# Antibody mutations at the interface with a HicB-like antitoxin

The target is a Bacillales protein containing the HicB-like antitoxin domain of a toxin-antitoxin system.

Target sequence: MAVYQFYAIIQKVEEDDCYIVTFPDLDNCFTQGYTLVEAVEMAEDVLLTMLDYMEDVGEDIPAASSVEKLKDILPNGASLVNIEIDTDTLT

Starting antibody Fv, numbered sequentially along each chain: VH: QVQLVQSGAEVKKPGASVKVSCKGSGYDFIRARMHWVRQAPGQRLEWIGEISPKILVTKYNQKFKGRVTLTVDISASTAYMELSSLRSEDTAVYYCAREAYQRGFDIWGQGTLVTVSS VL: DVVMTQSPLSLPVTPGEPASISCRSSQSFDPLLADLGLNWYLQKPGQSPQLLIYGASRRYSGVPDRFSGSGSGTDFTLKISRVEAEDVGVYYCMQSGQPPPTFGQGTKVEIK

Predicted complex (target, then binder):
Amino acid sequence: MAVYQFYAIIQKVEEDDCYIVTFPDLDNCFTQGYTLVEAVEMAEDVLLTMLDYMEDVGEDIPAASSVEKLKDILPNGASLVNIEIDTDTLT
Amino acid sequence: QVQLVQSGAEVKKPGASVKVSCKGSGYDFIRARMHWVRQAPGQRLEWIGEISPKILVTKYNQKFKGRVTLTVDISASTAYMELSSLRSEDTAVYYCAREAYQRGFDIWGQGTLVTVSS
Amino acid sequence: DVVMTQSPLSLPVTPGEPASISCRSSQSFDPLLADLGLNWYLQKPGQSPQLLIYGASRRYSGVPDRFSGSGSGTDFTLKISRVEAEDVGVYYCMQSGQPPPTFGQGTKVEIK
């Protein structure tokens, strides 16, 4: 049981009129949405799913990077969004 | 063992609808997103859409928007894909596929042949 | 939509020899995604697709180590170091980095 917070990088891809979501602290953790609201919802879903899996199999969950550290790698026009989830909400 | 079992083959006329079911077993149904993919004869695989059973968010390929509806029945561990206004070019094998834990589509149903002919 | 182009489309092989399948995307993926959404599937005759590689280079659980994936940007490769008879079927690459997810045409691998 744990509450986690990780920053997502959310960026609009103008060519496809969609938003891409990545989690810089989590390997192979990404999603997308056609609107910003959908992208945030998908970000919450993918983060919960990934962390719930990692807890179940005993993989080490990394520490979340600070906003200061992540601003150094943030692409122009992208946003940092803090995503909070509780892995104990699924039983 | 993790399994996805789909409903049987369907023959439909143009203009009708079809609803394909996909029952999951051997895993916690709400922990994984469900995708739908089709393969028409001689064509590449084509993604239709996805649904998250936990938050009930759907995403659709724009090609099918307005004609496809994805739903789930969590208590039955079953996903559904309904395709309306069928055309002959919708003749294909339709697959459900689980996306577990950001590691691709790791479990696929056996496929459901939908034939649309007049 | 991102177009995924595979080559070759047909690949006759001799058992025990290596095989290589190329997949090229019509545009470079966003740098944030790198190659996170590049997957390879095998569809054996009469079966549903099965996952081999995710994240361009990561072997799915239970997949033999003779399969390897590599590549970045627009060019990706699946290699089979020593082809076995059970490896016949159609191989597909798939991208999910930009919606909608799209598949390559498939590469049919068969014993010659």

All structures and binding effects described here are computed predictions, not measurements.

## CDR-L3 and the target's strands

The first candidate, light-chain G97L, ends up with far better predicted binding. The starting antibody cannot be placed reliably on the target, whereas here the new leucine rests against target I20 and F30, and its backbone hydrogen-bonds to target Q32. Replacing glycine plausibly both covers a hydrophobic patch and steadies the loop. This variant becomes the baseline.

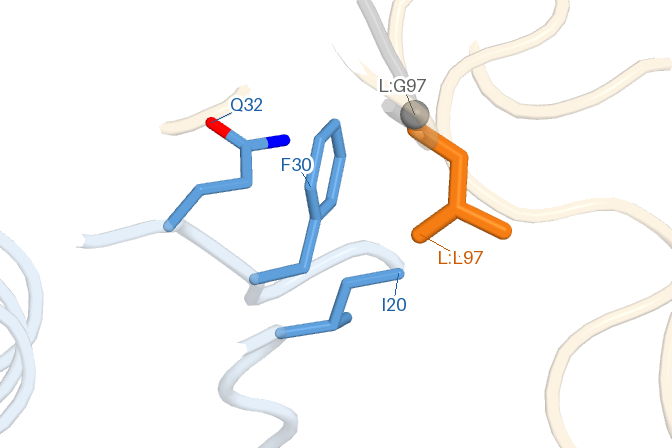
Light-chain G97L beside target I20, F30 and Q32, with the old side chain gray, the new one orange and target residues blue. In every panel, a dashed line is a polar contact in that particular model; only those that persist from model to model count as bonds in the text.

When light-chain P99L is introduced, the modelled complex is tighter. Proline contacts target C18 and Q32; leucine keeps both and extends to G33 and Y34. That extra reach probably helps, although several heavy-chain contacts also shift. The mutation is carried forward.

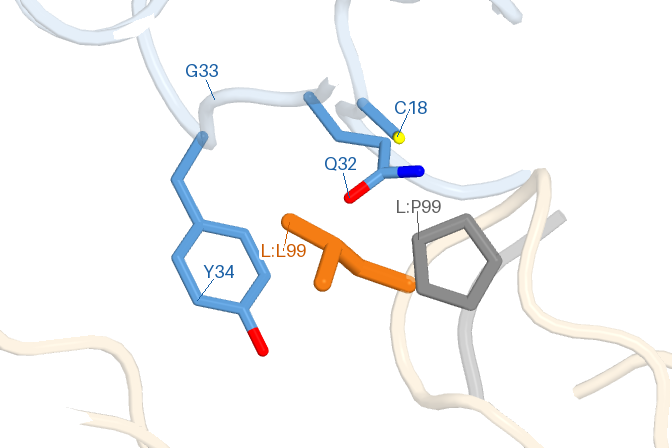
Light-chain P99L with target C18, Q32, G33 and Y34.

In models of the complex, the light-chain L97G reversion binds less favorably than the baseline. The backbone hydrogen bond to target Q32 survives, but this position loses its packing against target I20 and F30. Light-chain L33 picks up a contact with F30, apparently without compensating, so leucine stays at 97.

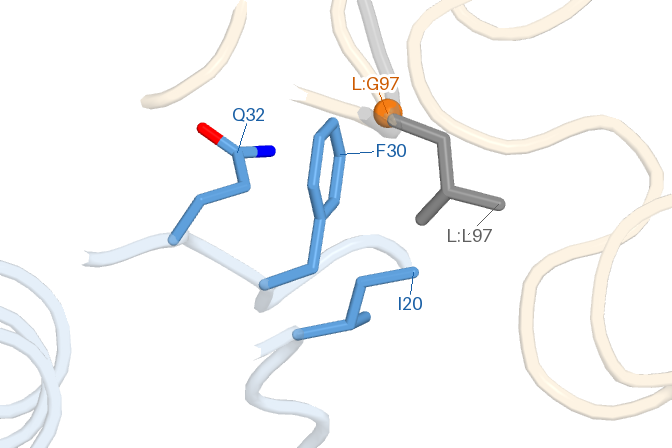
Light-chain L97G with target I20, F30 and Q32.

With light-chain Q98L, the predicted association seems to improve. Glutamine lies against target V13 and I20 and hydrogen-bonds to D16. Leucine gives up that bond but contacts all three residues plus C18, while light-chain Q27 takes over as a hydrogen-bond partner for target D16. A nonpolar side chain likely suits this largely hydrophobic surface, and the mutation joins the baseline.

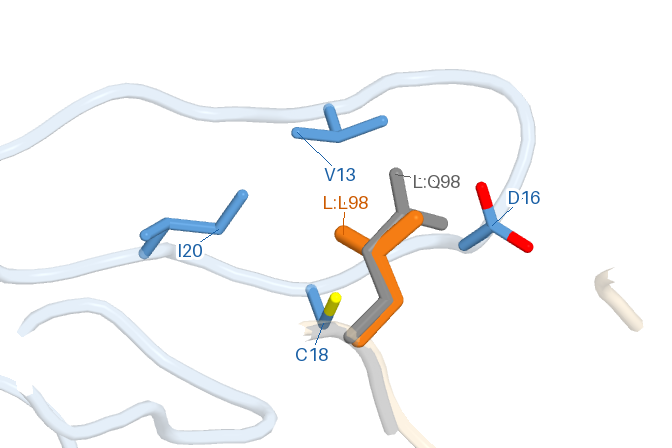
Light-chain Q98L with target V13, D16, C18 and I20.

## Around target F30

The light-chain G37I variant's computed grip on the target is looser than before. This CDR-L1 glycine only grazes target F30, and isoleucine makes firm contact with it. However, heavy-chain Q102 loses its packing against that ring and trades a hydrogen bond to the target's N28 backbone for one to the F30 backbone. The branched side chain may be crowding a well-placed neighbor. Glycine is retained.

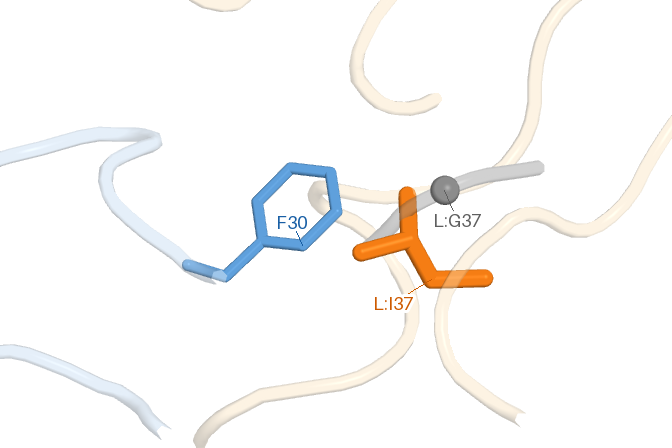
Light-chain G37I with target F30.

As for light-chain L97A, the antibody is predicted to bind about as well as before. Alanine keeps the backbone bond to target Q32 but loses the contacts with I20 and F30, just as glycine does. Since only glycine is penalized, its backbone flexibility may matter more than the missing packing. The baseline keeps leucine.

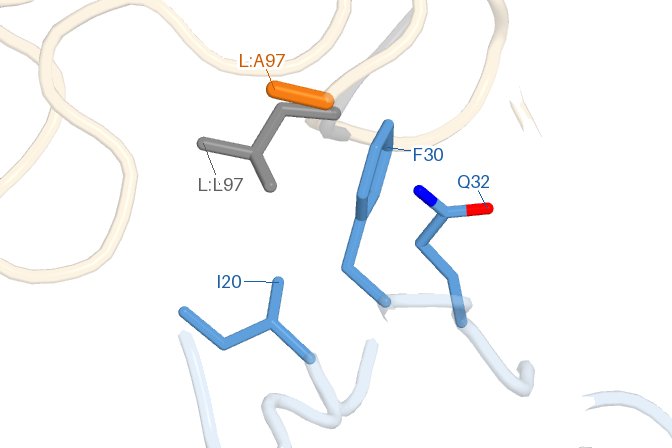
Light-chain L97A with target I20, F30 and Q32.

## The heavy chain and the target's helices

Introducing heavy-chain E50V makes the predicted complex weaker. This CDR-H2 glutamate only brushes target M42, and valine has no persistent target contact, so direct contacts explain little. The effect may be indirect: heavy-chain R33 and S52 gain polar interactions with target D45, while heavy-chain V57 loses target E38 and light-chain L32 loses target P75. The mutation is dropped.

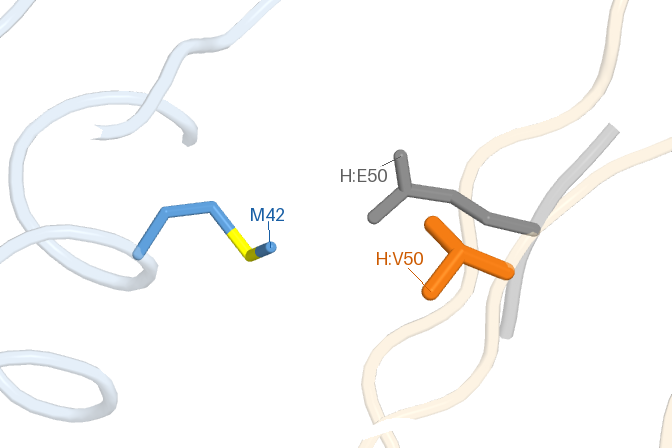
Heavy-chain E50V with target M42.

Modelled with the target, the heavy-chain Y101N variant binds far less favorably than the baseline. The CDR-H3 tyrosine sits against target Y53, but with asparagine the antibody has no dependable placement, so its new contacts cannot be read. A small amide probably cannot replace the broad aromatic surface. Tyrosine stays.

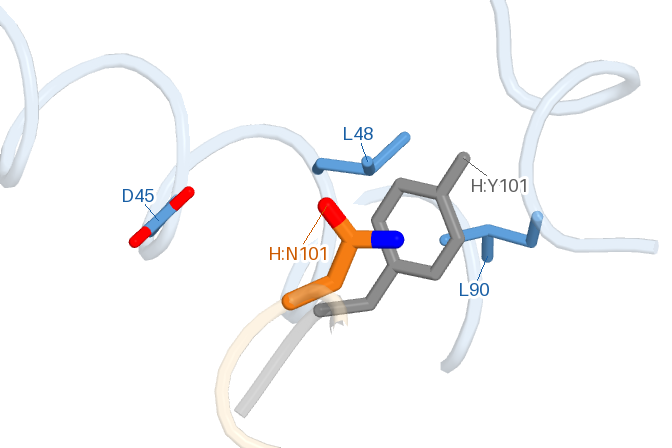
Heavy-chain Y101N, with the old binder laid onto the new pose, and target D45, L48 and L90.

With heavy-chain S52R, the computed association seems to deteriorate. Serine, in CDR-H2, scarcely reaches target M42, whereas arginine forms a salt bridge with target D45. Meanwhile, heavy-chain Q102 loses its packing against target F30 and V46. The new ion pair may not repay that loss and the cost of desolvating its charges, and the baseline keeps serine.

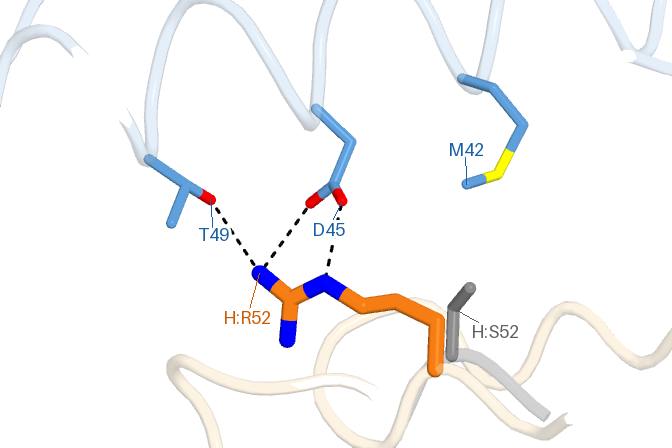
Heavy-chain S52R with target M42, D45 and T49.

## CDR-L1, CDR-H1 and CDR-H3

The light-chain D30W variant's predicted grip is neither clearly tighter nor looser. Aspartate makes only glancing contact with target Q11 and P75, while tryptophan lies across Q11 and V13. The added surface brings no evident benefit, and the mutation is not adopted.

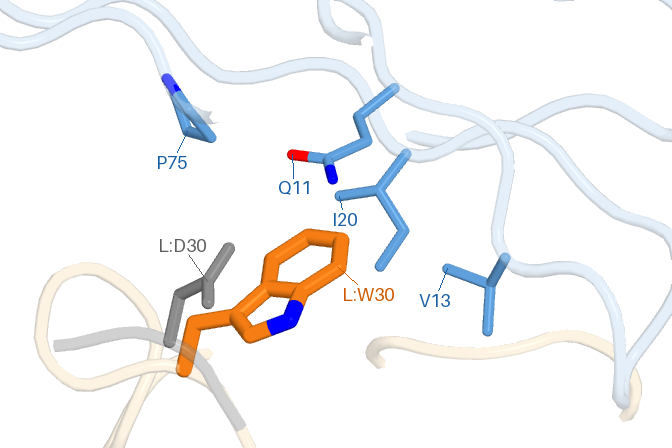
Light-chain D30W with target Q11, V13, I20 and P75.

As for heavy-chain R33T, computed binding ends up about where it was. Arginine leans on target M42, and threonine makes no lasting target contact. Gains elsewhere may offset this, including heavy-chain R103 against target Y53 and a hydrogen bond from heavy-chain K59 to the target's Q32 backbone. Arginine looks replaceable but remains in the baseline.

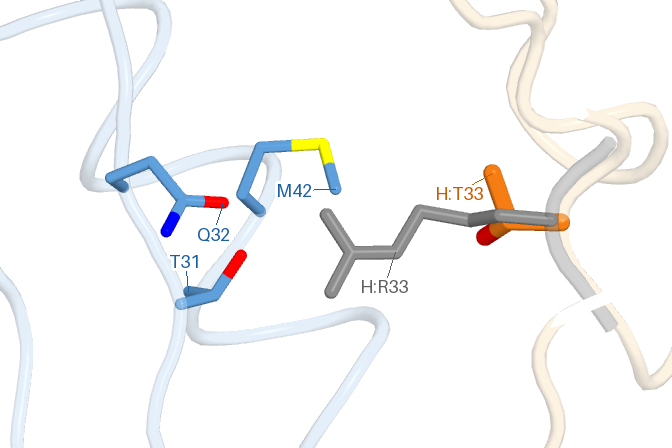
Heavy-chain R33T with target T31, Q32 and M42.

When heavy-chain Y101H is introduced, the predicted complex is far weaker. As with asparagine, replacing the tyrosine that meets target Y53 leaves no trustworthy binding arrangement. Histidine is aromatic but smaller and more polar, which suggests that a ring alone is not enough here. Tyrosine is retained.

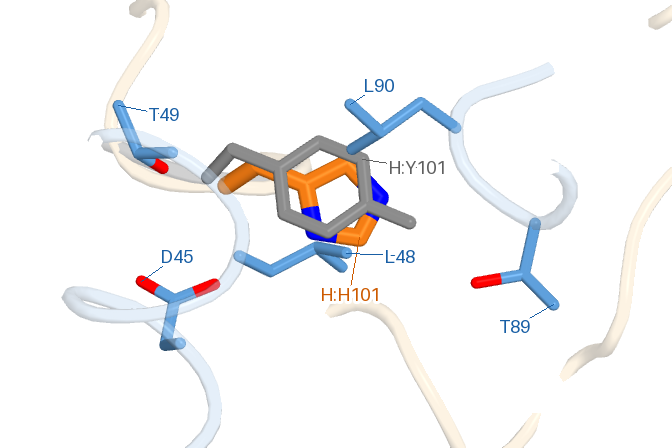
Heavy-chain Y101H, with the old binder laid onto the new pose, and target D45, L48, T49, T89 and L90.

In the modelled complex, the light-chain L33Y candidate binds about as favorably as the baseline. Leucine touches target I20; tyrosine keeps that contact, adds Q11, T22 and P75, and hydrogen-bonds to Q11. Burying polar groups may cost roughly what these interactions return. The baseline is unchanged.

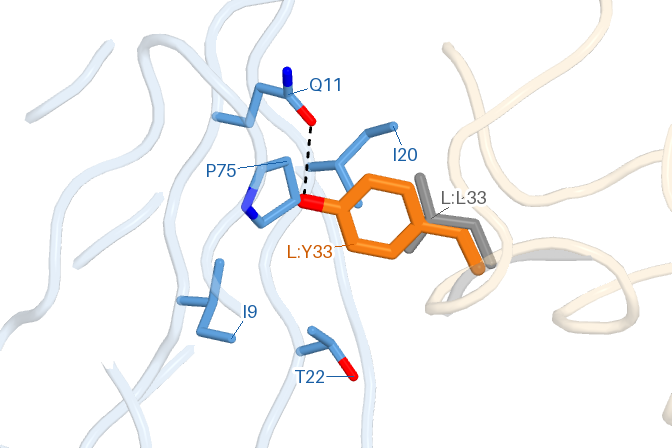
Light-chain L33Y with target I9, Q11, I20, T22 and P75.

## CDR-L3 and CDR-H2

With light-chain L98D, the predicted association seems to weaken. Leucine spans target V13, D16, C18 and I20, but aspartate keeps only the packing against V13 and brings a negative charge close to D16. Lost hydrophobic contact and charge repulsion probably both contribute, so leucine stays.

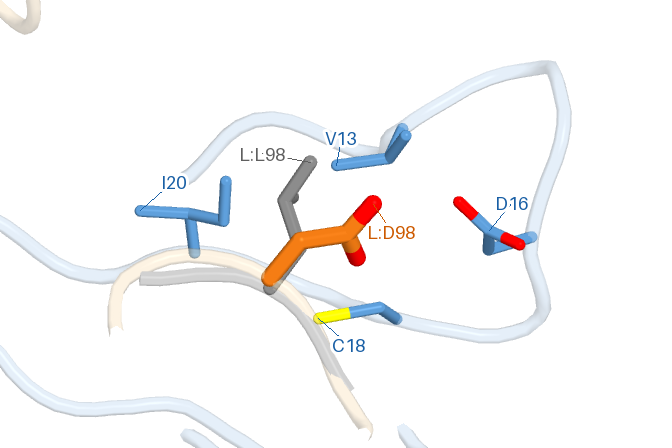
Light-chain L98D with target V13, D16, C18 and I20.

The light-chain L99I variant is expected to grip the target more loosely. Isoleucine preserves leucine's contacts with target Q32, G33 and Y34 but misses C18. The two side chains are the same size, so shape is the likely cause, with isoleucine branching closer to the backbone. The mutation is set aside.

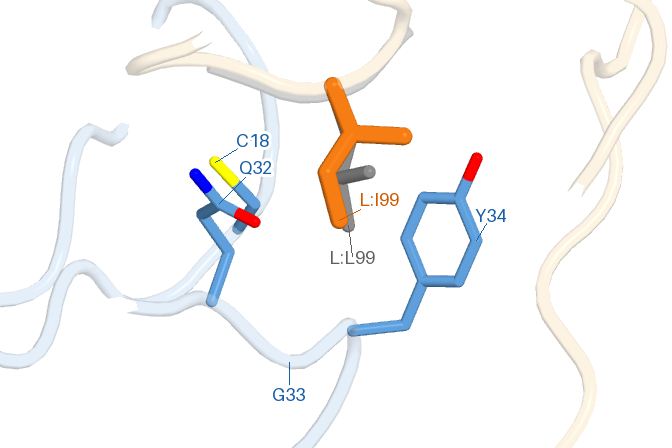
Light-chain L99I with target C18, Q32, G33 and Y34.

As for heavy-chain V57M, the antibody ends up with much the same predicted binding. Valine rests against target E38 and M42, and the longer methionine also reaches E41. Heavy-chain K59 loses its own contact with target M42, so the changes may cancel. Valine remains.

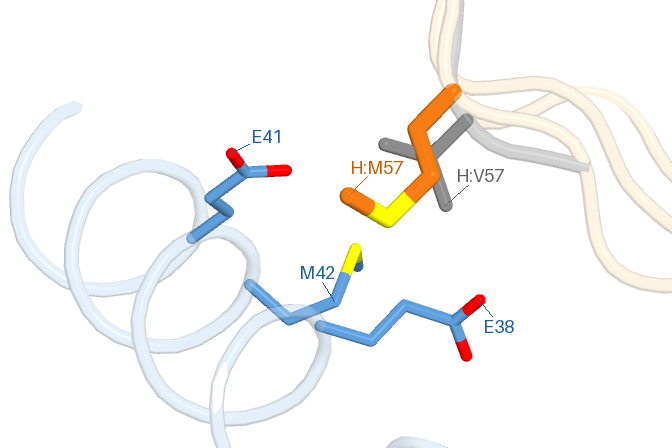
Heavy-chain V57M with target E38, E41 and M42.

## The interface as a whole

The best design carries light-chain G97L/Q98L/P99L, has a confidently modelled interface, and is predicted to bind far better than the starting antibody.

Its sequence: VH: QVQLVQSGAEVKKPGASVKVSCKGSGYDFIRARMHWVRQAPGQRLEWIGEISPKILVTKYNQKFKGRVTLTVDISASTAYMELSSLRSEDTAVYYCAREAYQRGFDIWGQGTLVTVSS VL: DVVMTQSPLSLPVTPGEPASISCRSSQSFDPLLADLGLNWYLQKPGQSPQLLIYGASRRYSGVPDRFSGSGSGTDFTLKISRVEAEDVGVYYCMQSLLLPPTFGQGTKVEIK

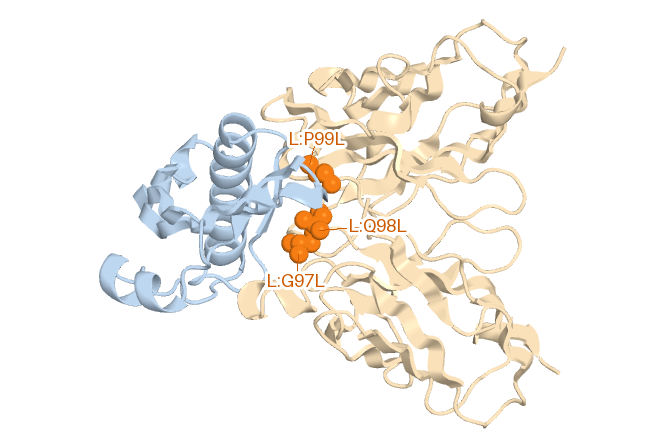
The whole final complex, with the target pale blue, the binder pale orange and the side chains changed by light-chain G97L/Q98L/P99L as orange spheres.

The predictions favor a nonpolar CDR-L3 over target V13, C18, I20 and F30, with backbone hydrogen bonds from light-chain positions 96 and 97 to target Q32. On the light chain, position 97 accepts leucine or alanine, 98 prefers leucine to glutamine or aspartate, and 99 prefers leucine to proline or isoleucine, probably because it reaches both target C18 and Y34.

On the heavy chain, they strongly favor tyrosine at 101, against target Y53, over asparagine or histidine. Heavy-chain Q102 adds contacts with target N28, F30 and V46. Basic residues meet the target's aspartates: heavy-chain R31 pairs with D52 and D56, heavy-chain K54 with D45, and light-chain R58 with D27. No candidate mutates that glutamine or these basic residues, so their importance is inferred from the structure alone.

Larger side chains bring no clear predicted gain at light-chain 30 and 33 or heavy-chain 57. The models favor keeping light-chain G37 and heavy-chain S52 small, retaining heavy-chain E50, and avoiding glycine at light-chain 97 or a negative charge at light-chain 98, beside target D16.